The target is an ArsR family transcriptional regulator from Desulfobulbaceae.

Target sequence: MRIYDLVMKDIADILKGLSEEVRLRLLLLLHRHGELCVCELIGALGLPQSTISRHLAYLKHSGWVTGSRRGAWMHYRLAPNPEPLRREILSALAGEAKNRAEVQQDEVNLALYLQNKTNQERCR

Starting minibinder sequence: MSSLEELEEFGFSKKELKSLAKAAKKNGEFEEEDFYEFVLQQVQFGQAEKGFKQLEKEYRREGNKEMAEVFRIAYQLYMRAKRKGKIR

All structures and binding effects described here were predicted by computer, and none was measured.

Under D34L, F45K, Q54A and L55H, predicted affinity for the target went down sharply. In the starting design, binder Asp34 formed a salt bridge with target Lys60, Phe45 rested against target Ala72 and Trp73, and Leu55 met target Ser50 and Arg54, while Gln54 hardly reached the target. The variant could not be placed reliably. Removing a charge pair while making hydrophobic contact residues polar may have been too costly, and the starting design remained the parent, the base for further edits.

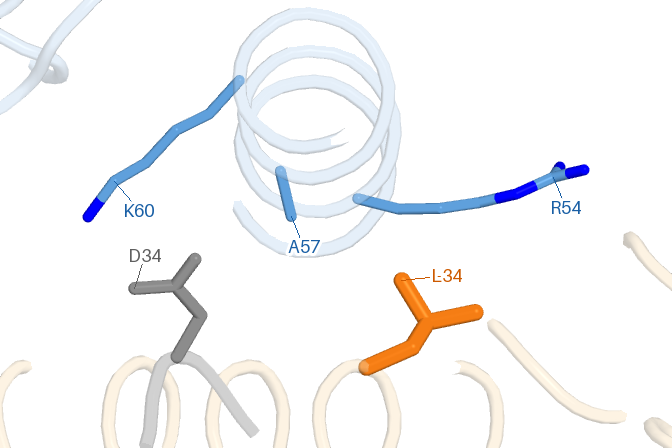
D34L overlaid on the parent's pose near target Arg54, Ala57 and Lys60, with the old side chain gray, the new one orange and target residues blue. In every panel, a dashed line is a polar contact in that particular model; the discussion ignores those that don't recur across predictions.

The model's guess was that E37N with F38L weakened binding. Binder Asn37 kept only a hydrogen bond to target Arg69, where glutamate had made a salt bridge and also touched Met74. Binder Leu38 reached target Ser53 but no longer Ser50. The binder shifted, gaining contacts with target Gln49, Ala72 and Trp73 while its loop at 29 to 31 let go of Ala57, Tyr58 and His61. That loss may have outweighed the gains, and neither edit was kept.

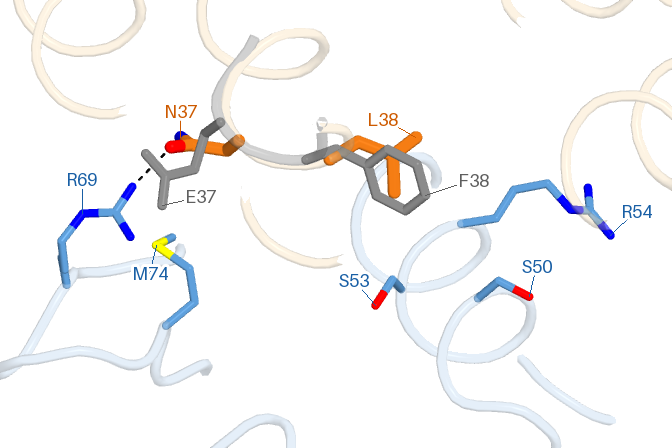
F38L and E37N beside target Ser50, Ser53, Arg54, Arg69 and Met74.

As for E31R with Y59W, computed binding stayed about where it was. Binder Arg31 lost the glutamate's hydrogen bond to target His61, but the backbone of binder Gly28 supplied one instead. Binder Trp59 still lay against target Arg54, without the tyrosine's hydrogen bond, and binder Glu37 switched its salt bridge from target Arg69 to Lys60. The trades seemed to cancel, so the parent stayed.

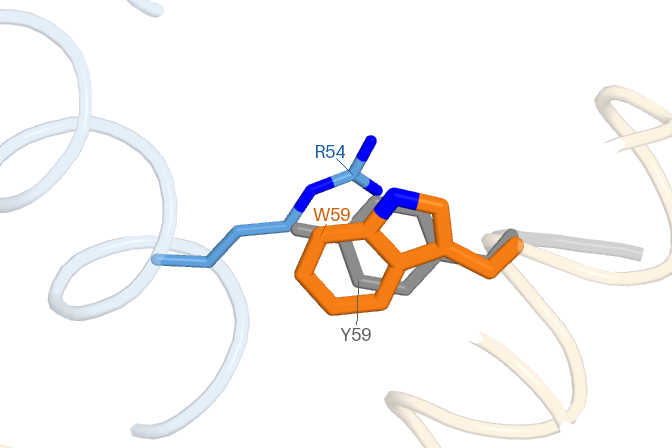
Y59W beside target Arg54.

The binder bearing F30M and E31G was predicted to stick to the target better than the parent. Its Met30 sat against target Ala57, as phenylalanine had, and Gly31 hydrogen bonded to target His61 through its backbone. Binder Phe38 traded target Ser50 for Arg54, and Phe45 traded target Ala72 for Gln49. A more flexible loop may have let the neighboring helix settle, though neither edit could be credited alone. Both were carried forward.

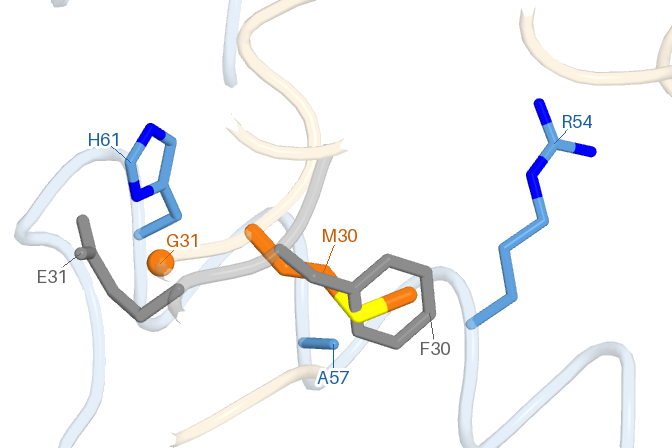
F30M and E31G with target Arg54, Ala57 and His61.

With E29W, G31T, E37T and Q42N, modelled affinity fell steeply, and no trustworthy pose emerged. The parent's Glu29 had leaned on target Tyr58, its Gly31 had bonded to His61, and its Glu37 had paired with Arg69; its Gln42 was peripheral. Crowding the loop and removing the salt bridge were both plausible causes. The variant was dropped.

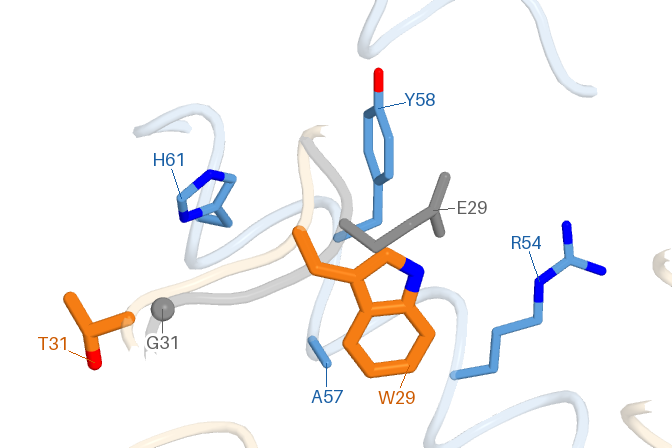
E29W and G31T overlaid on the parent's pose, with target Arg54, Ala57, Tyr58 and His61.

The prediction for M30F, E37N, F38V and F45N was that they left binding roughly unchanged. Binder Asn37 gave up the salt bridge to target Arg69, and the binder's small Val38 only grazed the surface. In return, binder Phe30 touched target Arg54 as well as Ala57, and Gln41 gained hydrogen bonds to target Gln49 and Ser53. Binder Asn45 still met target Gln49 and Trp73, suggesting that this contact needed no aromatic ring. The parent was retained.

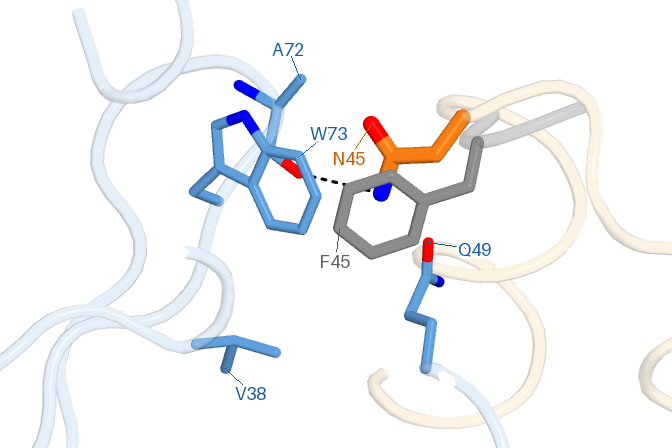
F45N among target Val38, Gln49, Ala72 and Trp73.

For M30T with Q41Y, expected binding went down. Binder Tyr41 reached more of the target than glutamine had, adding Val38, Trp73 and a hydrogen bond to the Met74 backbone. However, the shorter Thr30 nearly lost touch with target Ala57, and binder Glu37 swung from target Arg69 to Lys60. Extra contact in one place apparently did not cover losses elsewhere, and both edits were discarded.

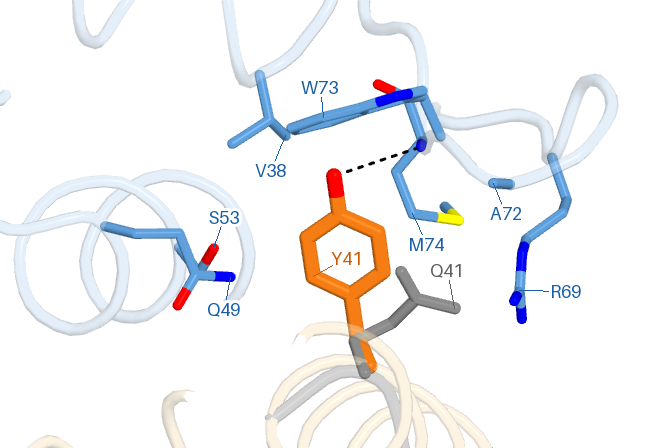
Q41Y with target Val38, Gln49, Ser53, Arg69, Ala72, Trp73 and Met74.

The variant carrying E37R and Q41N was computed to hold the target far less well than the parent. Both original residues had touched target Met74, and binder Glu37 had paired with target Arg69. Arginine put a positive charge near the target's Arg69 and Lys60, so repulsion was a reasonable suspect, although there was no dependable pose to check. The parent stayed.

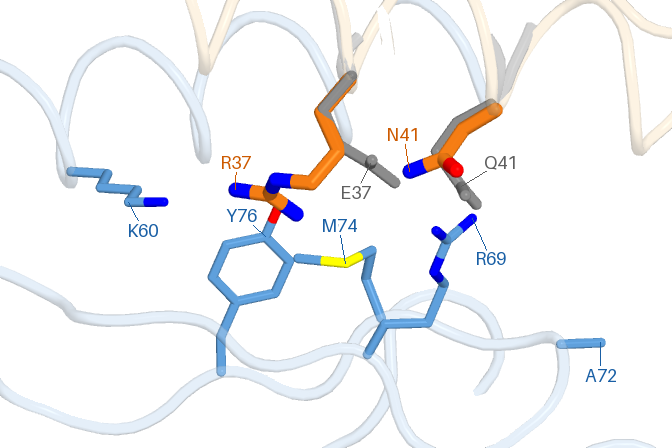
E37R and Q41N overlaid on the parent's pose, with target Lys60, Arg69, Ala72, Met74 and Tyr76.

Under E37N, Q41E, Q44L and F45N, predicted affinity went up. Where binder Gln41 had simply touched target Met74, Glu41 also lay against target Val38 and Trp73. It hydrogen bonded to Ser53, to the Met74 backbone and, through its own backbone, to Gln49. Binder Leu44 covered target Ala72, while Asn45 bonded to that alanine's backbone and stayed against Trp73. This broader hold probably outweighed the Arg69 salt bridge that binder Asn37 gave up. The variant became the parent.

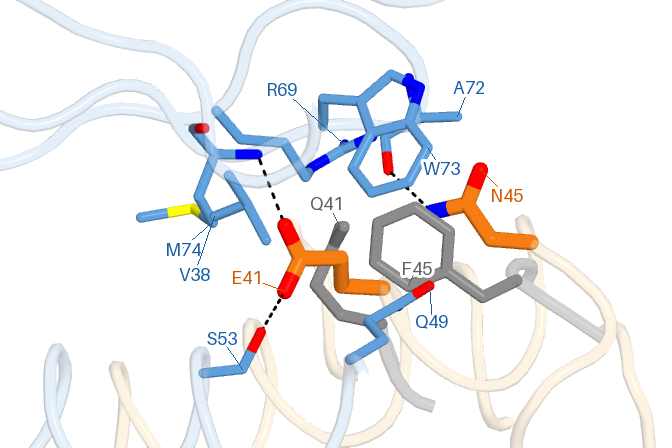
Q41E and F45N with target Val38, Gln49, Ser53, Arg69, Ala72, Trp73 and Met74.

The model suggested that M30F, E41Q, N45L and G51A weakened binding. Binder Gln41 lost the glutamate's hydrogen bonds and retained only target Met74. Binder Leu45 touched target Gln49, Ala72 and Trp73, but its side chain could not bond to the Ala72 backbone. Contacts at binder positions 30 and 51 changed little, making the losses at 41 and 45 the likelier explanation. None of these edits was kept.

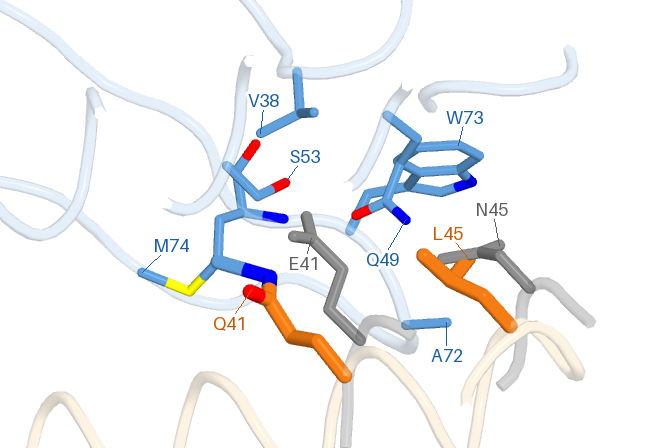
E41Q and N45L beside target Val38, Gln49, Ser53, Ala72, Trp73 and Met74.

In the case of L20M, F38V, E41L and Q42L, computed binding rose. Binder Leu41 gave up the glutamate's side-chain hydrogen bonds, kept the backbone bond to target Gln49, and nestled among Arg69, Ala72, Trp73 and Met74. That largely nonpolar patch may suit leucine, which is cheaper to bury than a charge. The binder's Val38 still met target Ser53, its Leu42 kept Gln49 and Ser50, and its Asn45 gained a hydrogen bond to Gln49. Binder Met20 made no lasting target contact. All four edits passed into the new parent.

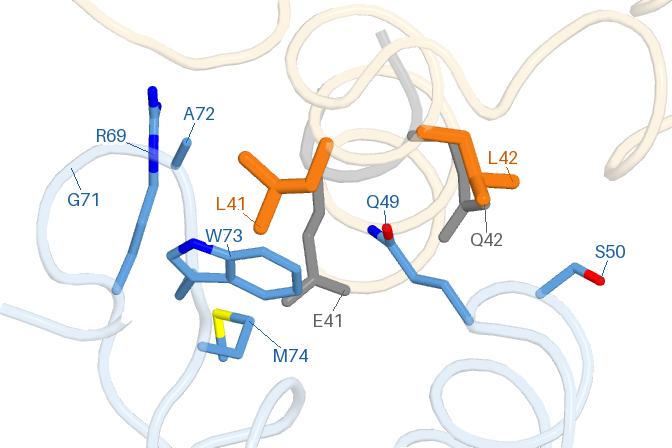
E41L and Q42L with target Gln49, Ser50, Arg69, Gly71, Ala72, Trp73 and Met74.

The binder bearing E6S, L40R, E58Q and Y59F was expected to stick far worse than the parent. The edits removed the charges that paired binder Glu6 with target Arg69 and binder Glu58 with target Arg54, along with the Tyr59 hydroxyl suited to bonding with Arg54. Binder Arg40 also added positive charge near Arg69. With no reliable pose, poorer charge matching remained an inference. The variant was set aside.

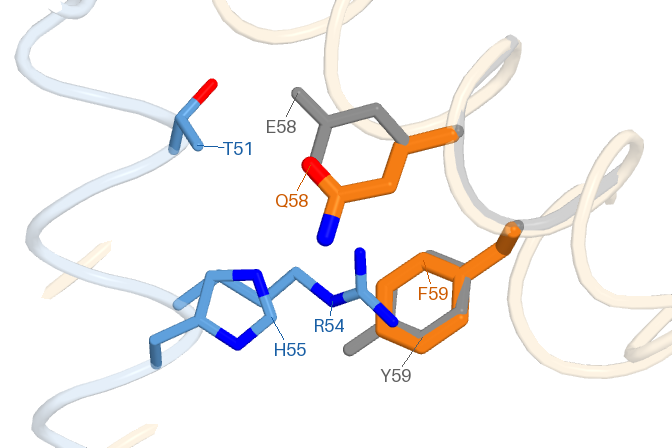
E58Q and Y59F overlaid on the parent's pose, with target Thr51, Arg54 and His55.

Under G28A and L44A, modelled affinity held about steady. Binder Ala28, like the glycine before it, only brushed target Tyr58 and His61. Shortening binder Leu44 removed its contact with target Ala72 at little apparent cost, perhaps because binder Leu41 and Asn45 also engaged that residue. The parent was unchanged.

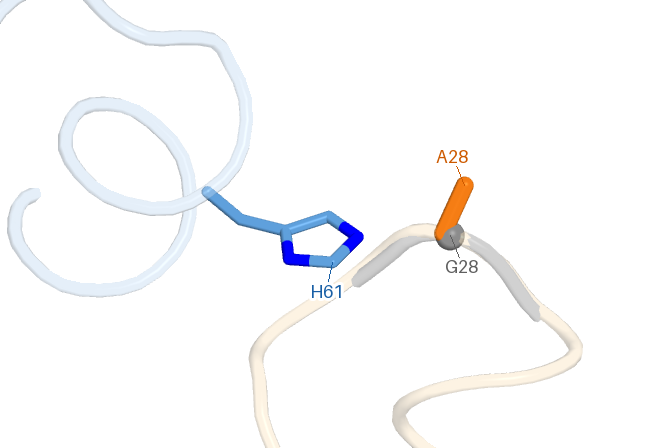
G28A near target His61.

The forecast for E29N, L41E, G51S and Y59K was much weaker binding. The binder adopted a different pose, in which its Glu41 left the Trp73 patch for target Ala57, Tyr76 and a salt bridge with Lys60. Binder Asn29 and Lys59 lost the contacts with target Tyr58 and Arg54, respectively, and Ser51 remained marginal. Glutamate at 41 had served an earlier parent, so the other edits, especially a lysine facing Arg54, may have contributed. Nothing was carried forward.

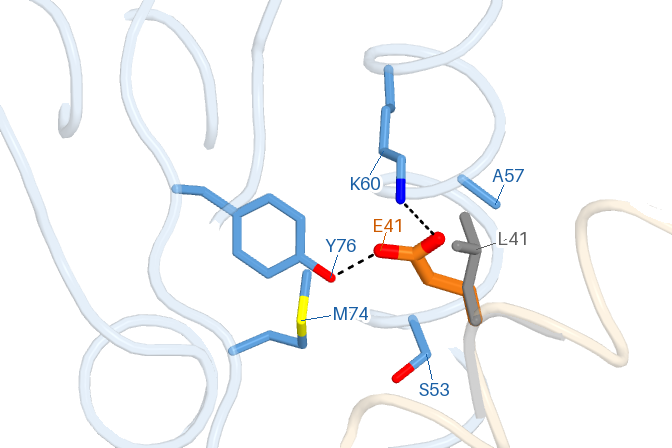
L41E with the parent overlaid on the new pose, showing target Ser53, Ala57, Lys60, Met74 and Tyr76.

As for E29V, M30I, N37H and E58K, predicted binding dropped a long way, leaving no credible pose. The parent's residues 29, 30 and 37 had rested on target Tyr58, Ala57 and Met74, respectively, while its Glu58 had bonded to Thr51 and paired with Arg54. Reversing that charge probably hurt, though its effect could not be separated from the rest. The parent stayed.

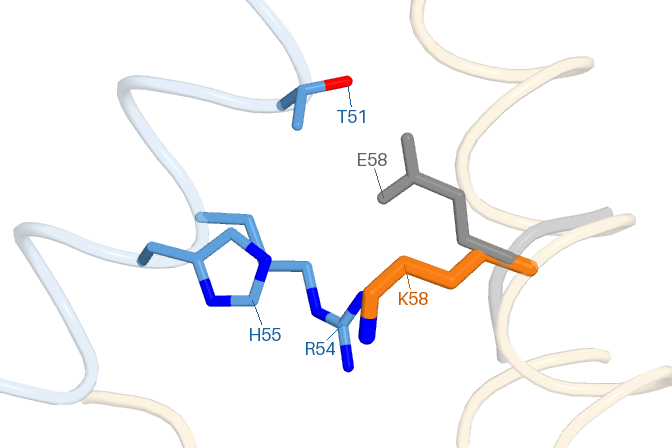
E58K overlaid on the parent's pose near target Thr51, Arg54 and His55.

The variant with E29L, N37F, E58Q and Y59R was modelled as gripping the target far more weakly than the parent, and it could not be positioned with confidence. Target Arg54 stood to lose an acidic partner and face another arginine in place of tyrosine. The bulky binder Phe37 might also have crowded target Met74, while Leu29 changed the residue facing target Tyr58. These edits were dropped too.

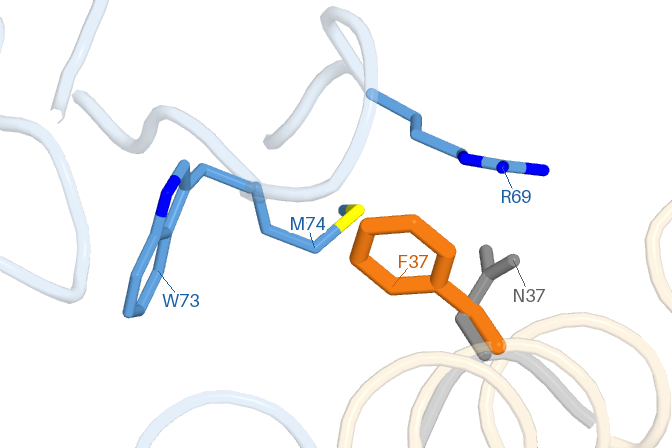
N37F overlaid on the parent's pose, with target Arg69, Trp73 and Met74.

The best design overall was therefore the parent established by L20M, F38V, E41L and Q42L. Relative to the start it carried L20M, F30M, E31G, E37N, F38V, Q41L, Q42L, Q44L and F45N, and it was predicted to bind far better, with a confidently modelled interface.

Final sequence: MSSLEELEEFGFSKKELKSMAKAAKKNGEMGEEDFYNVVLLLVLNGQAEKGFKQLEKEYRREGNKEMAEVFRIAYQLYMRAKRKGKIR

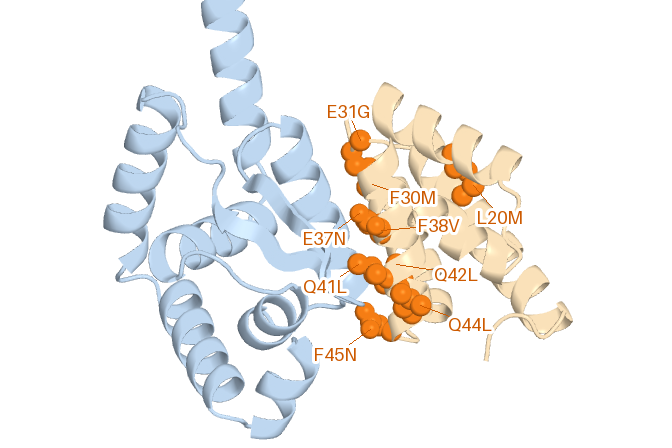
The final complex, with the target pale blue, the binder pale orange and side chains that differ from the start shown as orange spheres.

Against this target, the predictions favored a binder helix with leucine at 41 on the patch around target Ala72, Trp73 and Met74, and asparagine at 45 hydrogen bonding to target Gln49 and the Ala72 backbone. Compact Asn37 and Val38 and nonpolar Leu42 fitted alongside, while Leu44 looked dispensable. In the binder's loop, they favored methionine at 30 against target Ala57 together with glycine at 31, with Glu29 left against target Tyr58.

Around that center, the predictions favored keeping partners for the target's positive charges: binder Glu6 for Arg69, Asp34 for Lys60, and Glu58, Tyr59 and Glu62 for Arg54. They disfavored variants that removed the acids at 6, 34 or 58, replaced Glu29, or put positive side chains at binder positions 37, 40, 45, 58 or 59. Because every variant combined edits, these preferences were better supported as combinations than as rules for single residues.